The nanobody covers a stretch of β-strands on a DUF3145 domain-containing protein from Actinomycetota, along with a glycine-containing loop and a charged helical edge. All structures and effects on binding described here are computed predictions rather than measurements.

Target sequence: MQRLVTPSAQLSVRGLLTIHSAPSALRRHIDWAIQNIVGADAALNWLPQPMLVGTFKAKCQFNGRQGFGAEIASTLRSWHYLNFEVQEAHENGGELFRFTPELGLHRAVTDLSGGVLLSEFVINKVMQKAFDEDSMREGFALAMGTAWDSQLEKFRGAGMAETARLHAI

Starting nanobody: EVQLVESGGGLVQPGRSLTLSCAASGFDFDDFRSGWYRQAPGKQRELVAAISFVYEQYADSVKGRFTISRDNAKNSIYLQMNSLRPEDTALYYCARRLFGGSVTDAVWGQGTQVTVSS

A model of the two together, with the target as the first chain:
């Protein structure tokens, strides 16, 4: 009897979920939520997050149709104290999602290099609301997601030149 | 501290190959869009190839000849350069870039020289 292996070359989307911090009690809930979205084979390998003692970090690869990243982000954002990001790419570009408790969820469309794209509509909204150079720079930082990068950087280099950072919520 | 260390540059004849390596410390490549850039004398720095966990991109001038890759166990990225041409002569830089970040947020290595000459 022939056994056929269906190659994953027909999948058009590759993705990565990075959870930078989650409370210990949420780990199983997150495991279940991710498995319900992307499949029972999804695995999160939880490790302690040294930059926020008592929390845990994990990464999870996923493949599938466009939209898994958005569904993951939409589901996880209901847990207000998470810090996470999702990368999703396909042959024509991609999406980024970044979440922090202070800023909430940011969604960006990307080109094939992972560069954030801003539509004319978004650019005009930033320019319309700005009243000086500082407010314009802040508006573009929010639109591009740079403000989220500023808050997430401490987790992305966990183990580097750390001083304890305690943030009770 | 965040550091990037390039190696593997040198003098090579046209049509030959080189492999550049970039080892990172202080951060995980998975969380960034990282890549190789080059700067020829009198020109601006240009993207050669970029990699993240989910995608790879190449400049049109190197497609089919150069391949970027990543080794997470060594926290390194590589650039395999085949069929080298004199116009590939440049100082090659490894960079860590943020998604959506300013160019001023990039972390650069010191560069490794590649010279293609007969």

Numbering runs sequentially along each chain, not by an antibody scheme. At the start, D28, D30 and D31 of the binder's CDR1 form salt bridges with target K59. CDR2 lies against the strands and the target's L112–G114 loop, while CDR3 reaches target L96 and the helical D149 and E153.

The first candidate makes Q57H in CDR2 and is predicted to bind better. Glutamine hydrogen-bonds to target S113. Histidine gives up that bond but rests against both L112 and S113 as the pose shifts, suggesting that a flat ring suits this loop. This becomes the best design so far.

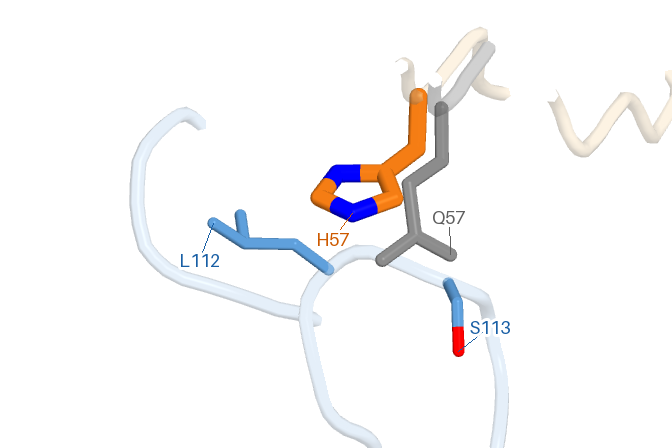
Q57H beside target L112 and S113, with the old side chain in gray, the new one in orange and target residues in blue. The close-ups each come from a single predicted structure, whose polar contacts are dashed; only those that persist from model to model count as bonds in the text.

Pairing R33T in CDR1 with G100H in CDR3 gives a large predicted loss. T33 gives up arginine's contact with target G114 and only grazes S113, while H100 meets target L96 where glycine made light contacts. The binder shifts and its F99 leaves L96. Either mutation could be responsible, and neither is kept.

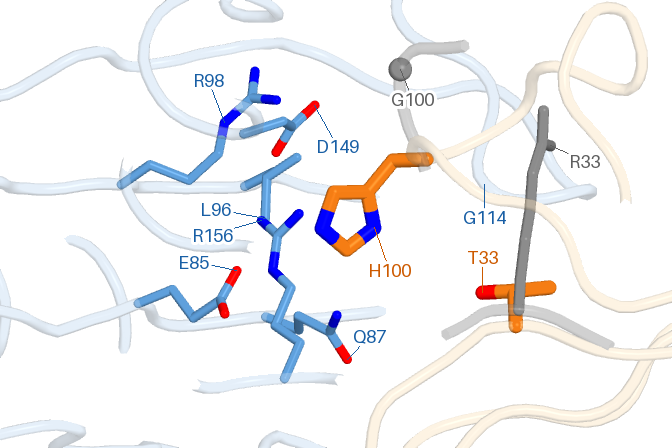
R33T and G100H near target Q87, L96, R98 and G114, with the old binder laid onto the new pose.

F99A, in CDR3, is strongly disfavored by the calculation. Phenylalanine lies against target Q87 and L96, whereas alanine reaches only L96. Cutting the ring back to a methyl group probably leaves this strand surface poorly covered.

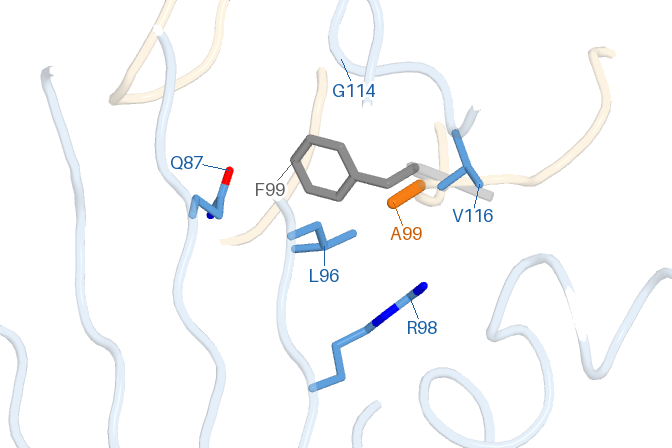
F99A with target Q87, L96, R98, G114 and V116.

With R33D in CDR1 and Y55N in CDR2, the nanobody is a poorer predicted binder. In a shifted pose, D33 loses target G114 and just brushes Q87. N55 keeps target A89 but lacks tyrosine's packing against S113 and G114 and its hydrogen bond to the S113 backbone. Both mutations withdraw from the same loop, which may explain the loss.

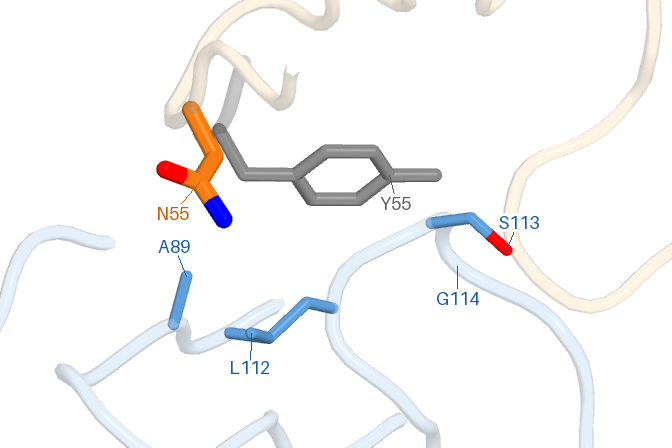
Y55N beside target A89, L112, S113 and G114.

The next candidate combines V54L with the reversion H57Q, both in CDR2, and is predicted to bind much worse. Valine sits against target R14, G15, Q87 and A89, and histidine against the loop. The variant cannot be placed reliably, so there are no new contacts to interpret.

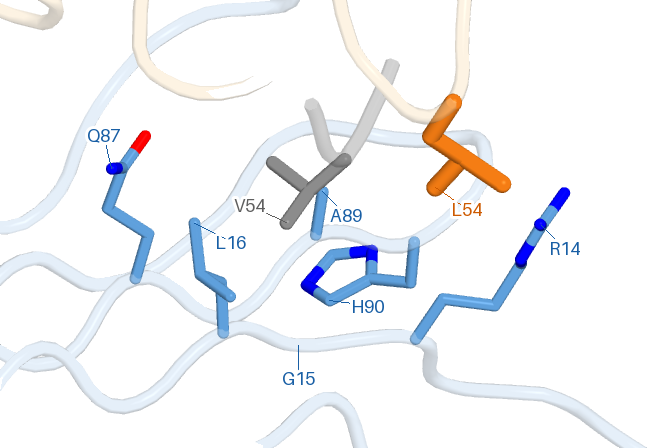
V54L among target R14, G15, L16, Q87 and A89.

R96F in CDR3 is predicted to destabilize the complex severely. Arginine forms a salt bridge with target E153, which an uncharged ring cannot replace. No dependable pose emerges, and the missing charge pair is a plausible cause.

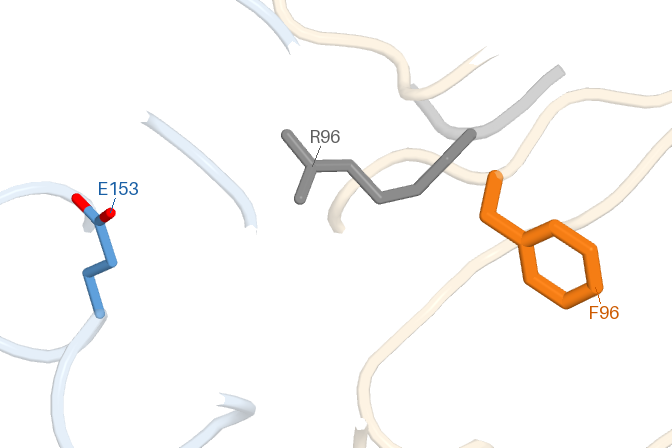
R96F and target E153.

Returning to CDR2, V54Y makes a far poorer predicted binder. Its placement is uncertain, but compact valine fits among target R14, G15, Q87 and A89, where a long aromatic side chain may be hard to accommodate. The best design so far still carries only Q57H.

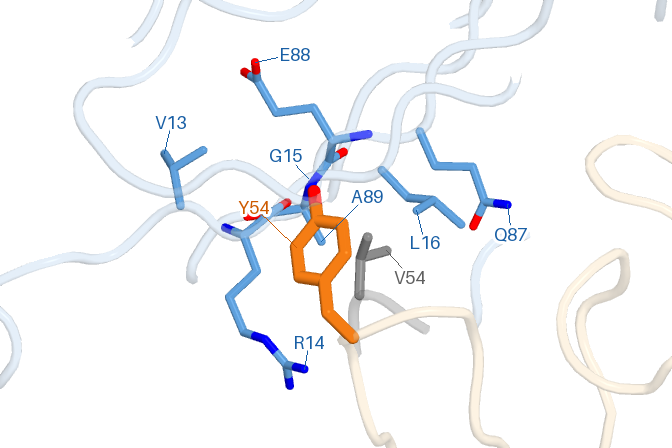
V54Y laid onto the earlier design's pose, near target R14, G15, Q87 and A89.

F32Y in CDR1 and F99P in CDR3 together are favored by the calculation. Y32 retains phenylalanine's contact with target R156 and adds packing and a hydrogen bond to E153, a natural partner for its hydroxyl. P99 keeps target L96 and trades Q87 for R156. Unlike alanine, proline may make up for its small size by stiffening CDR3. Their separate shares are unknown, and both are carried forward.

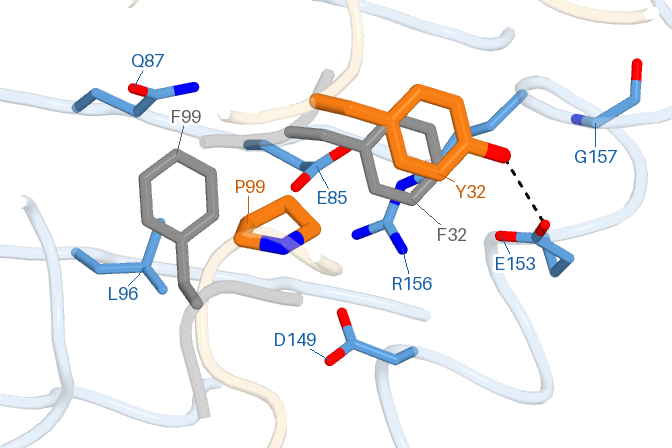
F32Y and F99P with target Q87, L96, E153 and R156.

V54L, now on its own, is predicted to bind worse. Leucine keeps valine's contacts with target R14, G15 and A89 and adds Q87 and E88, so lost contacts do not explain the result. The shorter, β-branched valine may simply match the strands better.

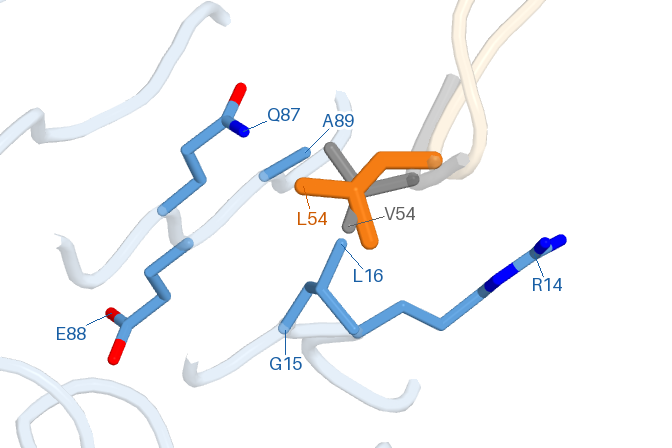
V54L against target R14, G15, Q87, E88 and A89.

In CDR3, R96I brings a large predicted loss. Like phenylalanine, isoleucine cannot form the salt bridge to target E153, and the pose is again unresolved. Similar results from two differently shaped hydrophobic residues suggest that arginine's charge matters.

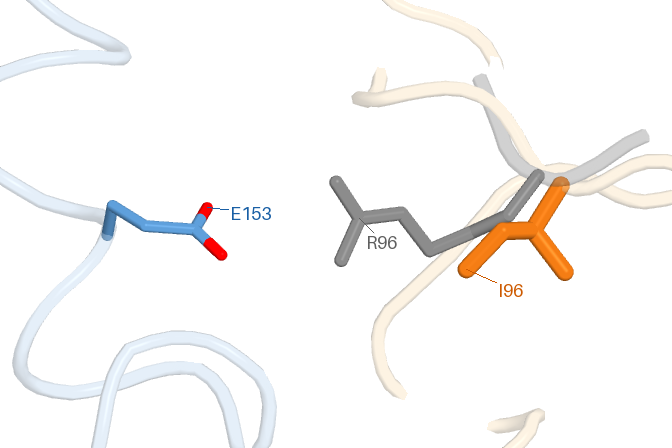
R96I and target E153.

The calculation disfavors a candidate joining R33I in CDR1 to P99W in CDR3. By this stage R33 hydrogen-bonds to the backbone of target S113 and G114, which isoleucine only skims. Tryptophan spreads over target Q87, A89, L96, T110 and G114, but binder Y55 loses its hold on S113 and binder Y32 its packing against E153. The bulky ring may gain surface at its neighbors' expense, though its effect is not isolated.

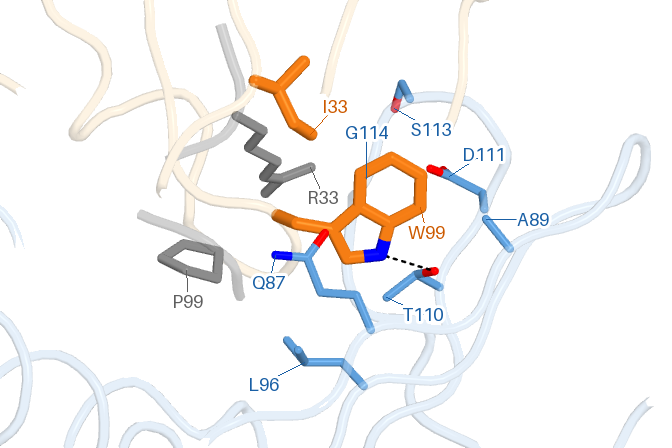
R33I and P99W with target Q87, A89, L96, T110, S113 and G114.

R33I combined with F53E in CDR2 is predicted to stabilize the complex. I33 lacks arginine's hydrogen bonds but stays against target G114. E53 retains contact with target L16, loses a backbone hydrogen bond to R14, and replaces packing against Q61 with a hydrogen bond, which may suit that polar amide. Binder Y55 now bonds to target T110 instead of the S113 backbone. Neither mutation can be credited alone, and both enter the best design so far.

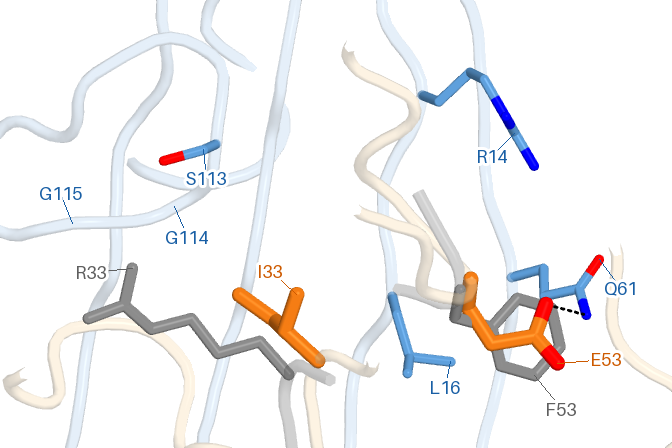
R33I and F53E near target R14, L16, Q61, S113 and G114.

H57Y in CDR2 leaves predicted binding about the same. Tyrosine covers target L112 and S113 just as histidine does, consistent with either ring serving here. H57 stays.

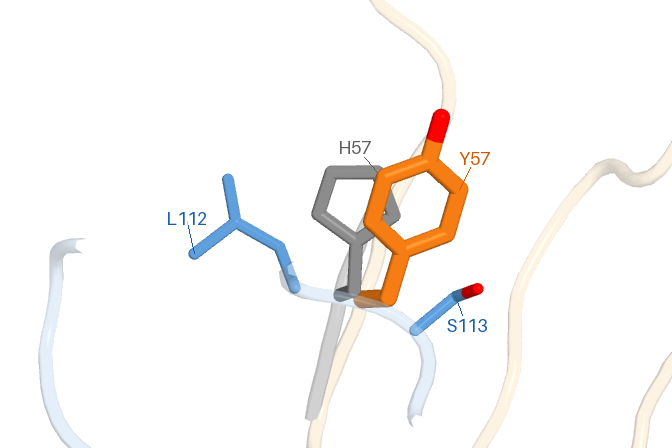
H57Y beside target L112 and S113.

A candidate with V54W in CDR2 and R97N in CDR3 is predicted to bind far worse. Tryptophan adds target R14 and Q61 to valine's contacts, but N97 loses arginine's hydrogen bonds to target S113 and finds no steady partner. In CDR1, D28 loses its salt bridge to target K59 and Y32 its hydrogen bond to target E153. Crowding at the strands, a released loop or both could be responsible.

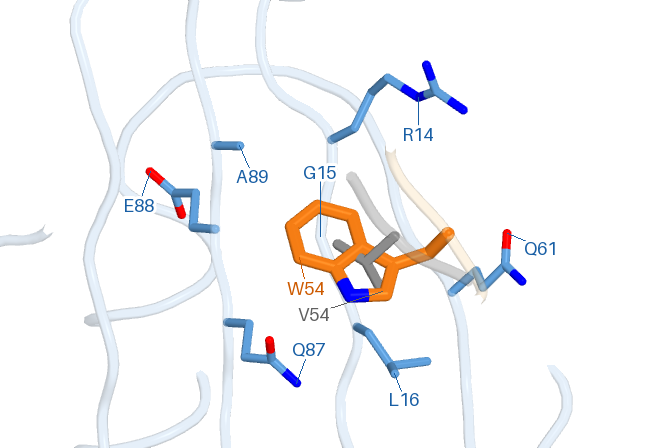
V54W among target R14, L16, Q61, Q87 and A89, with the old binder laid onto the new pose.

H57L in CDR2 plus G100I in CDR3 is heavily disfavored by the calculation. Beforehand, histidine covers target L112 and S113, and glycine makes a backbone-to-backbone hydrogen bond with target G114. A branched side chain might obstruct that close approach, but the variant has no reliable pose to show it.

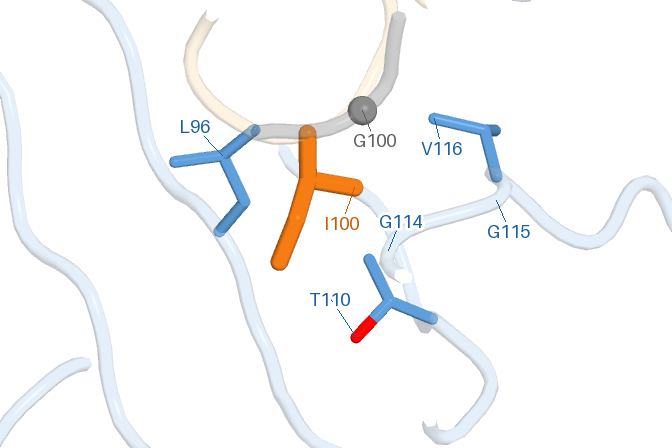
G100I with target L96, T110, G114, G115 and V116.

The reversion H57Q alone is a predicted loss. Glutamine keeps target L112 but not S113, while binder Y55 also loses S113 and binder D28 its salt bridge to target K59. This agrees with the first candidate and suggests that the ring helps seat the nanobody.

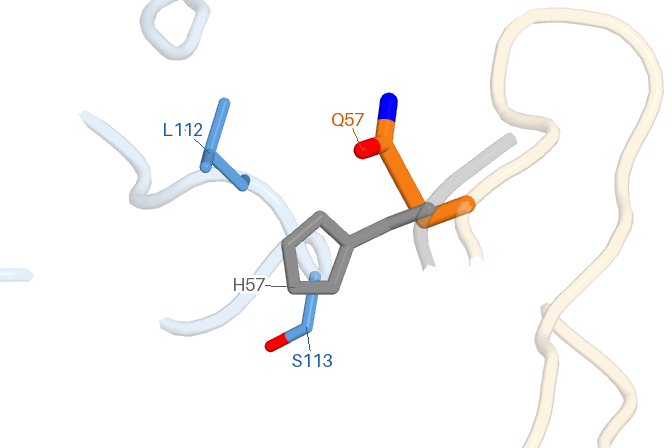
H57Q beside target L112 and S113.

The best design overall carries F32Y, R33I, F53E, Q57H and F99P, and is predicted to bind far better than the starting nanobody.

Final sequence: EVQLVESGGGLVQPGRSLTLSCAASGFDFDDYISGWYRQAPGKQRELVAAISEVYEHYADSVKGRFTISRDNAKNSIYLQMNSLRPEDTALYYCARRLPGGSVTDAVWGQGTQVTVSS

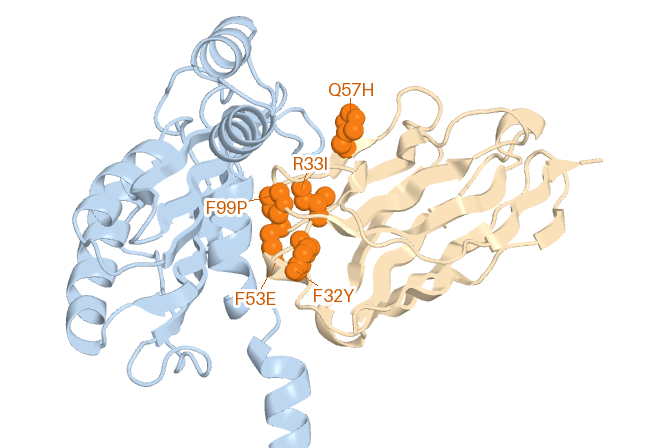
The final complex, with the target in pale blue, the binder in pale orange and side chains that differ from the start as orange spheres.

Against this target, the predictions favor a binder that holds the strands, loop and helical edge together. In the favored design, acidic binder residues at 28, 30 and 31 surround target K59, and Y32 bonds to target E153. Binder Y55, R97 and G100 hold the loop, though each was replaced only alongside another mutation. The clearest preferences are for compact valine at 54, a histidine or tyrosine ring at 57, and arginine at 96, even though its salt bridge is not among the final contacts. Y32 with P99, and I33 with E53, are supported as pairs. The calculation argues against larger side chains at 54, hydrophobic replacements at 96, alanine at 99 and, less certainly, bulk at 100. Touching more of the target does not by itself bring a predicted gain.